The target was a Ppx/GppA phosphatase domain-containing protein from Comamonadaceae, possibly a single domain of it.

Target sequence: MTVLHIGAEQTTVLSRNGTTLATPLVLAVGAQKTAQLFFKHEPPTPYELENAIAAVEDEVMRVHSQIVPDSRLVTSDATIREIARLAGMTPATPLQLSRDDMEQVFQRLTARSLGRPASQDAMPTDAAFAATLLILREFMQHLHFASITVQA

Starting nanobody, numbered sequentially along the chain: QVQLQESGGGLVQAGGSLRLSCATSTHIDRFSFVAWFRQAPGKEREFVAVLYIRLNAADYANSVKNRFTISRDNAKNTVYLQMNSLKPEDTAVYYCAATSGITNPNKAEGYDNWGQGTQVTVSS

The predicted pose of the binder on its target:
């Protein structure tokens, strides 16, 4: 089981294969930290998104060998529950967000970044939301998680 | 060394369509940006379209928006430019360009890999 928490200043990951006491992995990326470092415009520019992706990828790949292969990815993060709602999922506990549905929400961010948001798009505009979405995307994509389960 | 080879150019009547191909010698996911530029006689090379590889998104010059579509086929290491509703002013040599760097993707100066170009001629 792999537990993901995207905090304001850092991301923590606990990955274990049953009875072993696991040490939390700490990634130097977070909703506020990553937004403050990379997003100088609202919405972030495509160049700013590319730079943030590179930084998050570096952190994910630094710890990738310590992530249990084919483990179940879970979170209790409220922002990830909001991403699932924006993807059109019915409220539930637990709630499973697929990588494909997460990517659809990310593409709304890229459309906004390119100056082409769909009319009536109610996605949050704050930089921390964008950073959380980007961190989740890179985590799921580079570690090959097909879904994330949102608990409680 | 990365090689890019364009194909699919030719002569077409106004209102017609063409699909350009850019075959790459390496996997597309190694690039940050793959773009199309064009150059008409006596004019400077201008941006047409870009594929943001990491974002999985595309952008276009205003003059081609809604008429041209950039896409890719990773299995074939190929990027495409579908050109619909062609106009005589689309007549140019079209160049494929790619970079693995982080740069302004709308500027030709940021690209370190270029194809040799393919001619597109749109008759009235």
């Amino acid at each position: 089981m792999t537990v993901l928490h995207i905090g304001a200043e850092q991301t923590t990951v606990l990955s274990r294969n049953g009875t072993t006491l696991a040490t939390p992995l700490v990634l130097a990326v977070g909703a506020q930290k990553t937004a403050q470092l990379f997003f100088k415009h609202e919405p972030p520019t495509p160049y700013e998104l590319e730079n943030a992706i590179a930084a998050v990828e570096d952190e994910v790949m630094r710890v990738h060998s310590q992530i249990v292969p084919d483990s179940r990815l879970v979170t209790s993060d409220a922002t990830i529950r909001e991403i699932a709602r924006l993807a059109g999922m019915t409220p539930a506990t637990p709630l499973q967000l697929s990588r494909d549905d997460m990517e659809q929400v990310f593409q709304r961010l890229t459309a906004r970044s390119l100056g082409r948001p769909a009319s009536q798009d109610a996605m949050p505009t704050d930089a921390a939301f964008a950073a959380t979405l980007l961190i989740l995307r890179e985590f799921m994509q580079h570690l090959h998680f097909a879904s994330i389960t949102v608990q409680a | 060394q990365v090689q890019l080879q364009e194909s699919g150019g030719g002569l077409v009547q106004a209102g017609g369509s063409l699909r350009l191909s850019c075959a790459t010698s390496t996997h597309i996911d190694r690039f940050s940006f793959v773009a199309w530029f064009r150059q008409a006689p006596g004019k400077e090379r201008e941006f047409v379209a870009v594929l943001y590889i990491r974002l999985n998104a595309a952008d276009y010059a205003n003059s081609v928006k809604n008429r041209f579509t950039i896409s890719r086929d990773n299995a074939k290491n190929t990027v495409y430019l579908q050109m619909n509703s062609l106009k005589p002013e689309d007549t140019a040599v079209y160049y494929c360009a790619a970079t693995s760097g982080i740069t302004n993707p709308n500027k030709a100066e940021g690209y370190d890999n270029w194809g040799q170009g393919t001619q597109v001629t749109v008759s009235s």

The structures and binding effects below were computed, not measured, and are best read as plausible guesses.

## Design 1: N106Y

The binder's N106, in CDR3, had no steady contact with the target. With N106Y, the binder was predicted to hold the target less firmly, and the starting design remained the reference.

The new tyrosine reached target Y47, but CDR2 rearranged. Binder Y52 left target L114 for Y47 and E50, and the backbone of binder I53 gained a hydrogen bond to E50. Binder R54 lost its salt bridge to E50, and binder L55 its backbone hydrogen bond to target Q107. The added aromatic contact apparently did not pay for these shifts.

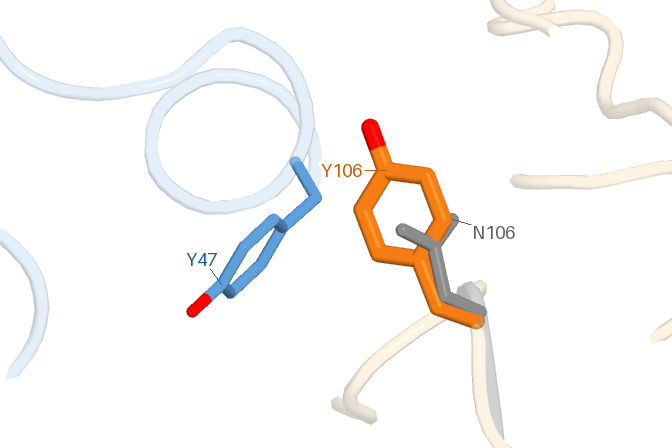
N106Y near target Y47, with the old binder laid onto the new pose, the old side chain in gray, the new one in orange and the target in blue. These views use one predicted model apiece and draw its polar contacts as dashes; the discussion ignores those that don't recur across predictions.

## Design 2: A58T

In CDR2, the binder's A58 only grazed target L114 and R116. If A58T was introduced, binding was expected to stay about the same, so the substitution was not kept.

Threonine still brushed L114, and its extra methyl and hydroxyl groups found no firm partner. The position seemed to have room to spare and little to offer.

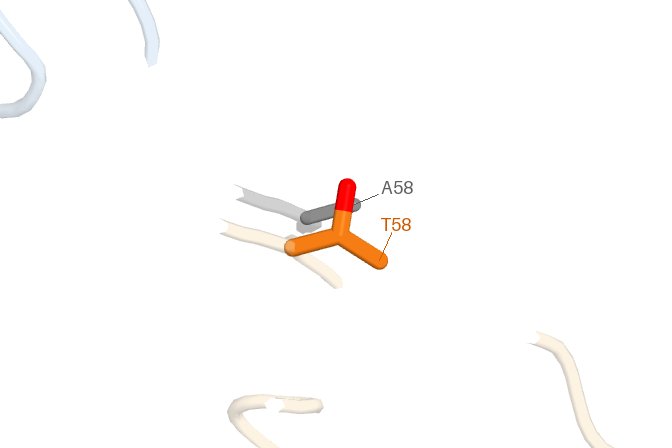
A58T, with no target residue close enough to be drawn.

## Design 3: L55F

The binder's L55, in CDR2, nestled among target P46, L49, E50, F106 and T110, with its backbone hydrogen-bonded to target Q107. The binder was altered by L55F. Its predicted grip was thereby greatly loosened, and the reference stood.

The variant could not be placed on the target with confidence, so its contacts were unknown. Phenylalanine is hydrophobic like leucine, but its ring is larger and rigid, and probably did not fit this pocket between helices.

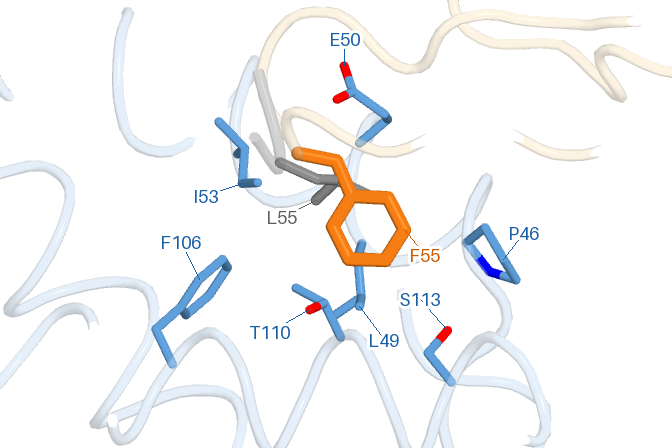
L55F among target P46, L49, E50, I53, F106, T110 and S113.

## Design 4: N56G

The binder's N56, also in CDR2, made only glancing contact with target E103, Q107 and R137. Predicted affinity following N56G turned out higher, and this design became the reference.

Glycine itself made no steady contact. Binder Y52 moved from target L114 to Y47 and E50, and binder R54 reached target A54, while binder L55 lost its contact with E50 and its hydrogen bond to target Q107. Some of these shifts had also accompanied N106Y, so they did not readily explain the gain. Glycine tolerates backbone angles that other residues resist and may have eased the CDR2 turn.

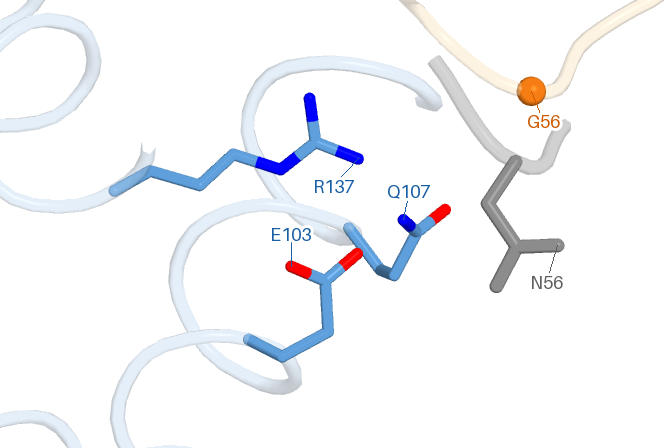
N56G beside target E103, Q107 and R137.

## Design 5: Y52I/D59E

Both substitutions lay in CDR2, where the binder's Y52 rested against target P46, Y47 and E50, and its D59 against target L114. With Y52I/D59E, the modelled binder held the target more firmly. Both were carried into the new reference, alongside N56G.

Isoleucine kept the tyrosine's partners, while E59 left L114 and lightly touched P46 and Y47. Binder F33 gained target N51, binder L55 regained E50, and binder A57 met P46. Binder R54 lost target A54 and its backbone bond to target R137, and L55 lost target I53. A smaller residue at 52 may have let the loop settle differently, but neither substitution could be credited alone.

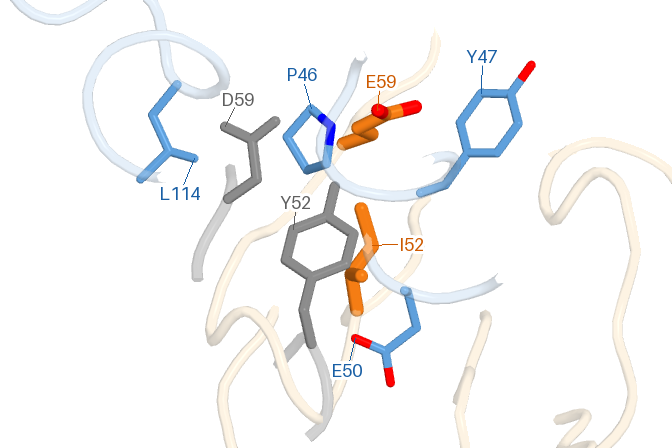
Y52I/D59E with target P46, Y47, E50 and L114.

## Design 6: S32D

The binder's S32, in CDR1, lay against target E50. If S32D was introduced, binding was predicted to weaken sharply, and the substitution was dropped.

No reliable binding arrangement emerged. Aspartate would have put a negative charge beside the carboxylate of E50, so repulsion was the likely cause.

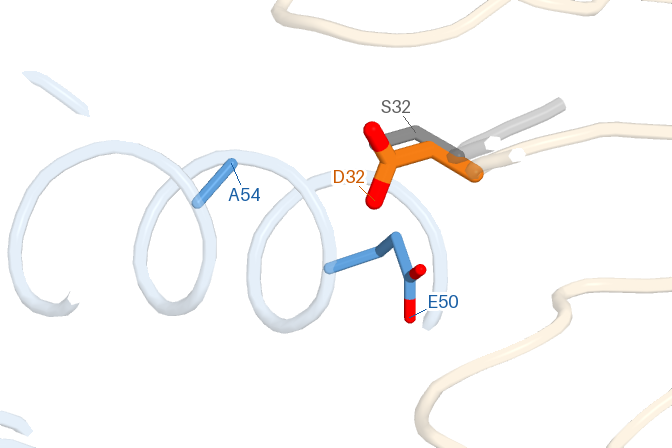
S32D near target E50 and A54.

## Design 7: F33M

The binder's F33, next along CDR1, covered target Y47, E50 and N51. The binder was altered by F33M. Its computed grip was thereby loosened considerably, leaving the reference unchanged.

Methionine retained Y47 and E50 but not N51. The backbones of binder R54 and L55 lost their hydrogen bonds to E50, and L55 slipped from target T110. Binder E59 gained a hydrogen bond to the backbone of target Y47. A broad hydrophobic ring at 33 may have braced the neighboring CDR2 in a way that a flexible chain could not.

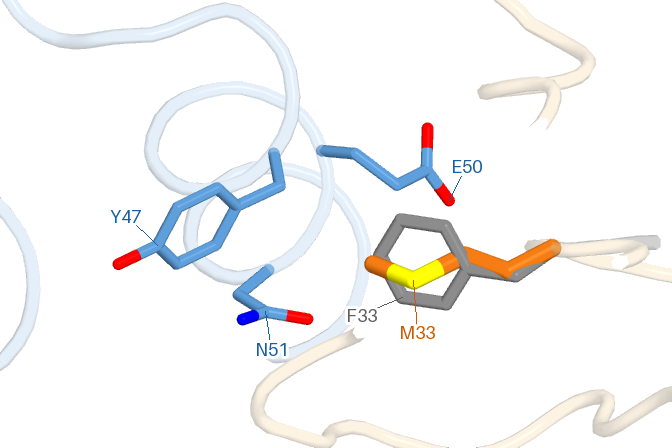
F33M against target Y47, E50 and N51.

## Design 8: G101I/I102F

In CDR3, the binder's G101 skimmed target N51, and its I102 sat against target F38, N51, A54 and A55. Predicted affinity following G101I/I102F turned out much lower, and neither substitution was kept.

I101 found no steady partner, and F102 kept the isoleucine's contacts apart from A55. Binder R54 gained target A54 and binder L55 gained target F106, while L55 lost target E50 and binder A57 lost target P46. These modest exchanges did not account for so large a drop. Either the loss of glycine's flexibility or the bulk of the ring could have been responsible.

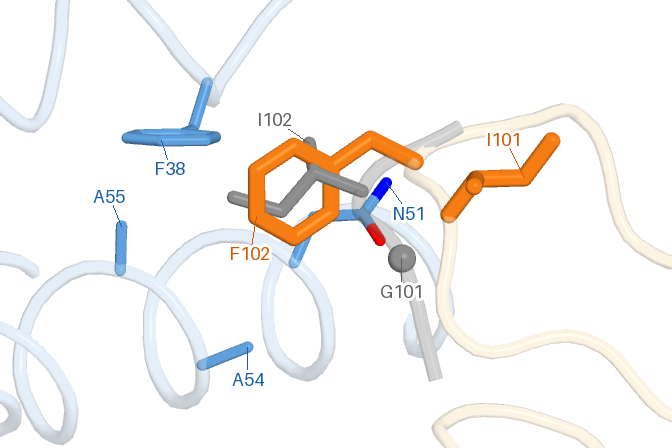
G101I/I102F with target F38, N51, A54 and A55.

## Design 9: I52R

The binder's I52, introduced in design 5, contacted target P46, Y47 and E50. With I52R, the binder was predicted to hold the target more firmly. This became the reference, carrying R52, G56 and E59.

Arginine stayed against P46 and formed a salt bridge with E50, and the pose shifted. Binder L55 gained target F106, and the backbone hydrogen bonds from binder R54 to target R137 and from L55 to target Q107 returned. Binder S32 lost E50, and binder F33 lost target Y47 and N51. Arginine probably suited the site because its aliphatic stem could lie on the proline, as tyrosine and isoleucine had, while its tip supplied a charge that both lacked.

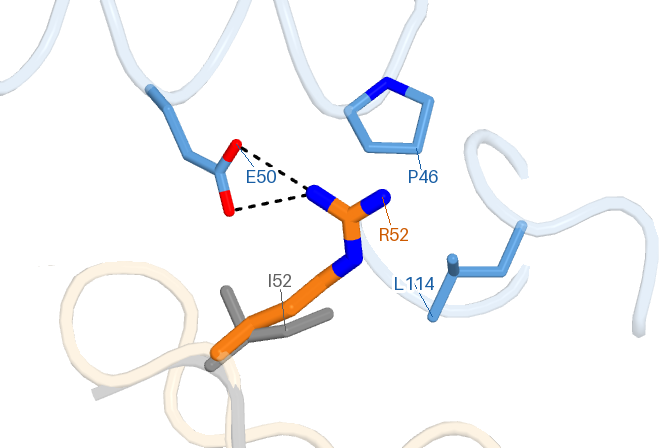
I52R with target P46, E50 and L114, the old binder laid onto the new pose.

## Design 10: A58S

In the new reference, the backbone of binder A58 was hydrogen-bonded to target R116. If A58S was introduced, predicted binding stayed about the same, and alanine was retained.

Serine made no steady contact with the target. The bond to R116 disappeared without evident cost, which suggested that it contributed little.

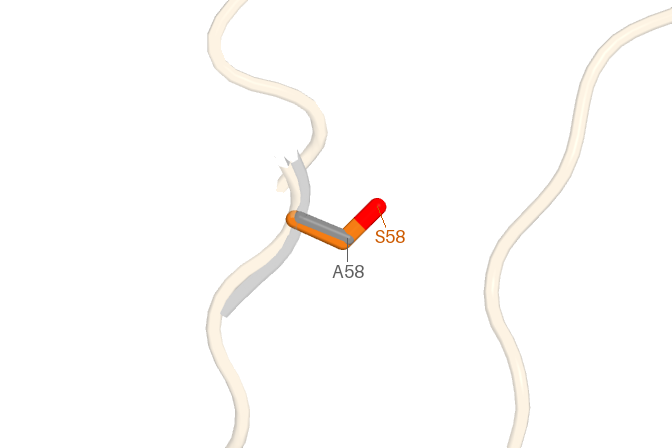
A58S, with no target residue near enough to be shown.

## Design 11: A58T

Threonine was tried again at binder position 58, this time replacing an alanine whose backbone bonded to target R116. The binder's predicted grip was kept about as it was by A58T, and the reference did not change.

Like serine, threonine had no lasting contact, although binder R54 picked up a contact with target E50. Together with designs 2 and 10, this suggested that the position was largely indifferent among small side chains.

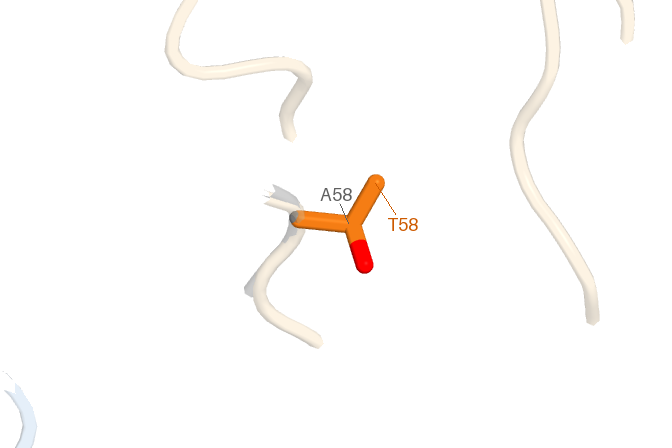
A58T in the later reference, with no target residue close enough to be drawn.

## Design 12: L55R

The binder's L55 again occupied the pocket of target P46, L49, E50, F106 and T110, with its backbone bonded to target Q107. Computed affinity following L55R turned out far lower, and leucine stayed.

The prediction did not settle on a trustworthy pose. Although E50 was nearby, arginine would have had to fit a long, charged side chain into a largely nonpolar hollow. Taken with L55F, the result suggested that the pocket selected for both size and hydrophobicity.

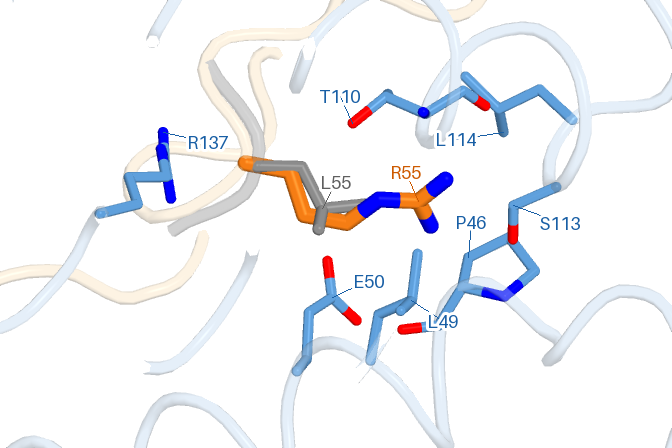
L55R laid onto the earlier design's pose, among target P46, L49, E50, T110, S113, L114 and R137.

## Design 13: I102H

In this reference, the binder's I102 in CDR3 leaned on target Y47, E50 and N51. With I102H, the modelled binder held the target less firmly, and the substitution was not carried forward.

Histidine kept only Y47. A branched aliphatic chain probably followed this helix surface better than a flat ring did. That reading was also compatible with design 8, although phenylalanine had not been tested alone.

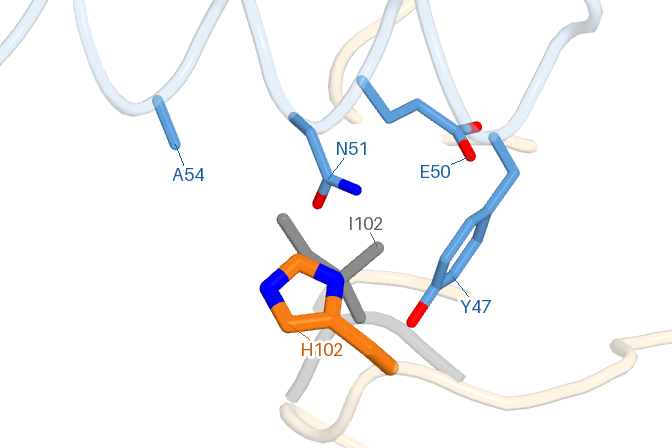
I102H near target Y47, E50, N51 and A54.

## Design 14: L55Y/G56I

The binder's L55 filled the pocket around target P46, L49, E50, F106 and T110, while its G56 just brushed target Q107 and R137. If L55Y/G56I was introduced, binding was expected to weaken greatly, so the reference was kept.

The variant's position on the target was too uncertain to assign contacts. Tyrosine may have overfilled the pocket, as phenylalanine seemed to, and a β-branched isoleucine may have strained a turn that favored glycine. The two effects could not be separated.

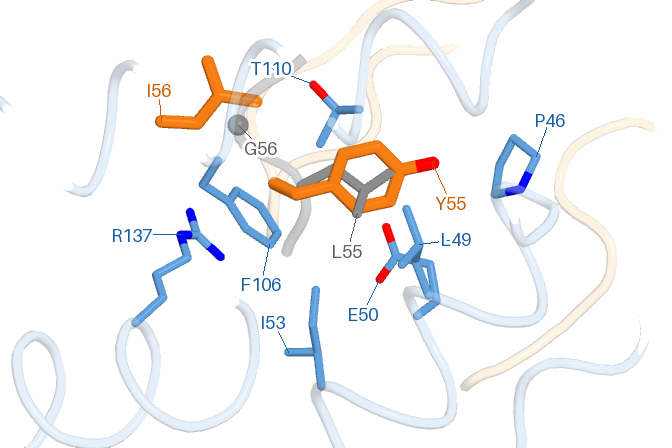
L55Y/G56I with target P46, L49, E50, I53, F106, T110 and R137.

## Design 15: R54Y

The binder's R54, in CDR2, lay along target I53, formed a salt bridge with target E57 and hydrogen-bonded through its backbone to target R137. The binder was altered by R54Y. Its predicted grip was thereby loosened severely, and arginine was retained.

The binder adopted a different pose, with tyrosine against target P46 and hydrogen-bonded to target E50. None of the arginine's interactions survived. Its reach and positive charge had probably helped hold CDR2 in register along this acidic helix.

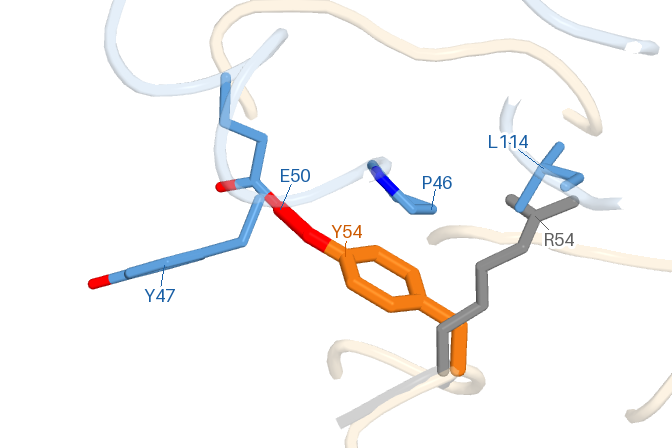
R54Y with target P46, Y47, E50 and L114, the old binder laid onto the new pose.

## Design 16: F33H

The binder's F33, in CDR1, now rested only on target E50. Predicted affinity following F33H turned out lower, and the reference stood.

Histidine formed a hydrogen bond with E50 in place of the packing contact, and this apparently did not compensate. Since methionine had also fared poorly, the position seemed to need both the shape of a ring and a nonpolar surface.

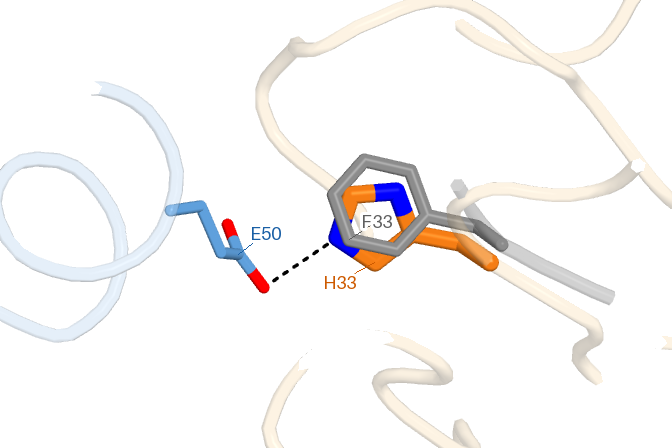
F33H beside target E50.

## Design 17: E59L

The binder's E59, in CDR2, lay against target L114. With E59L, the binder was predicted to hold the target far less firmly, and the substitution was discarded.

Leucine still contacted L114, but binder L55 lost target F106 and binder A58 lost its backbone bond to target R116. That bond had seemed dispensable in designs 10 and 11, so it was an unlikely explanation alone. Both aspartate and glutamate had served at 59, and the starting aspartate had formed a salt bridge with R116. A negative charge may therefore have helped here, although E59 showed no such bridge.

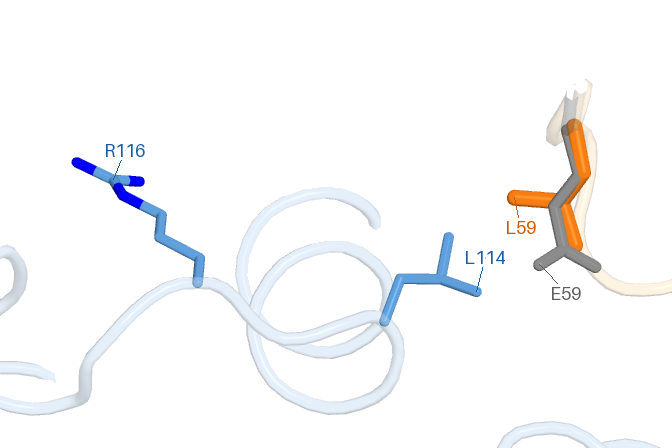
E59L near target L114 and R116.

## The final design and the target's preferences

The best design overall was design 9, which differed from the start by Y52R/N56G/D59E. It was predicted to bind far better than the starting nanobody, and its interface was modelled with confidence.

Final sequence: QVQLQESGGGLVQAGGSLRLSCATSTHIDRFSFVAWFRQAPGKEREFVAVLRIRLGAAEYANSVKNRFTISRDNAKNTVYLQMNSLKPEDTAVYYCAATSGITNPNKAEGYDNWGQGTQVTVSS

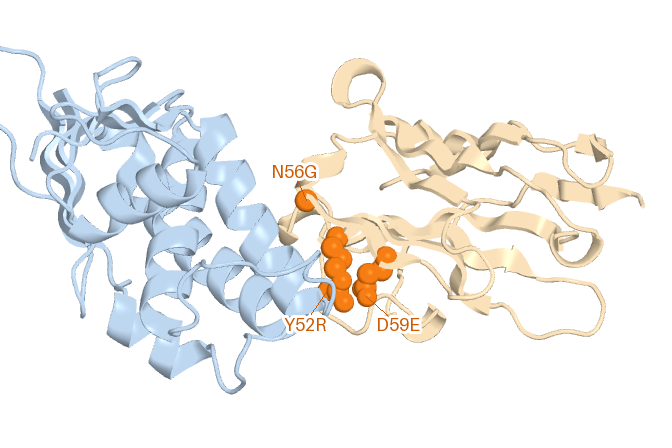
The final complex, with the target in pale blue, the binder in pale orange and the side chains that differ from the start as orange spheres.

The predictions favored an interface carried mainly by CDR2. At its center, binder position 55 needed leucine, a medium-sized aliphatic residue, in the pocket of target P46, L49, E50, F106 and T110. Arginines at binder positions 52 and 54 paired with target E50 and E57, and the backbones of residues 54 and 55 bonded to target R137 and Q107. Glycine was preferred at binder position 56 and an acidic residue at 59, beside target L114, while 58 accepted alanine, serine or threonine. Outside CDR2, the predictions favored binder F33 against target E50 and binder I102 against target Y47, E50 and N51.

On the binder, they argued against aromatic or charged residues at 55, an acid at 32 next to target E50, tyrosine at 54 or 106, methionine or histidine at 33, histidine at 102 and leucine at 59. Added bulk at 56, 101 and 102 was also suspect, though tested only in pairs. A new contact tended not to help when it came at the expense of the leucine's fit or the charge pairs around it.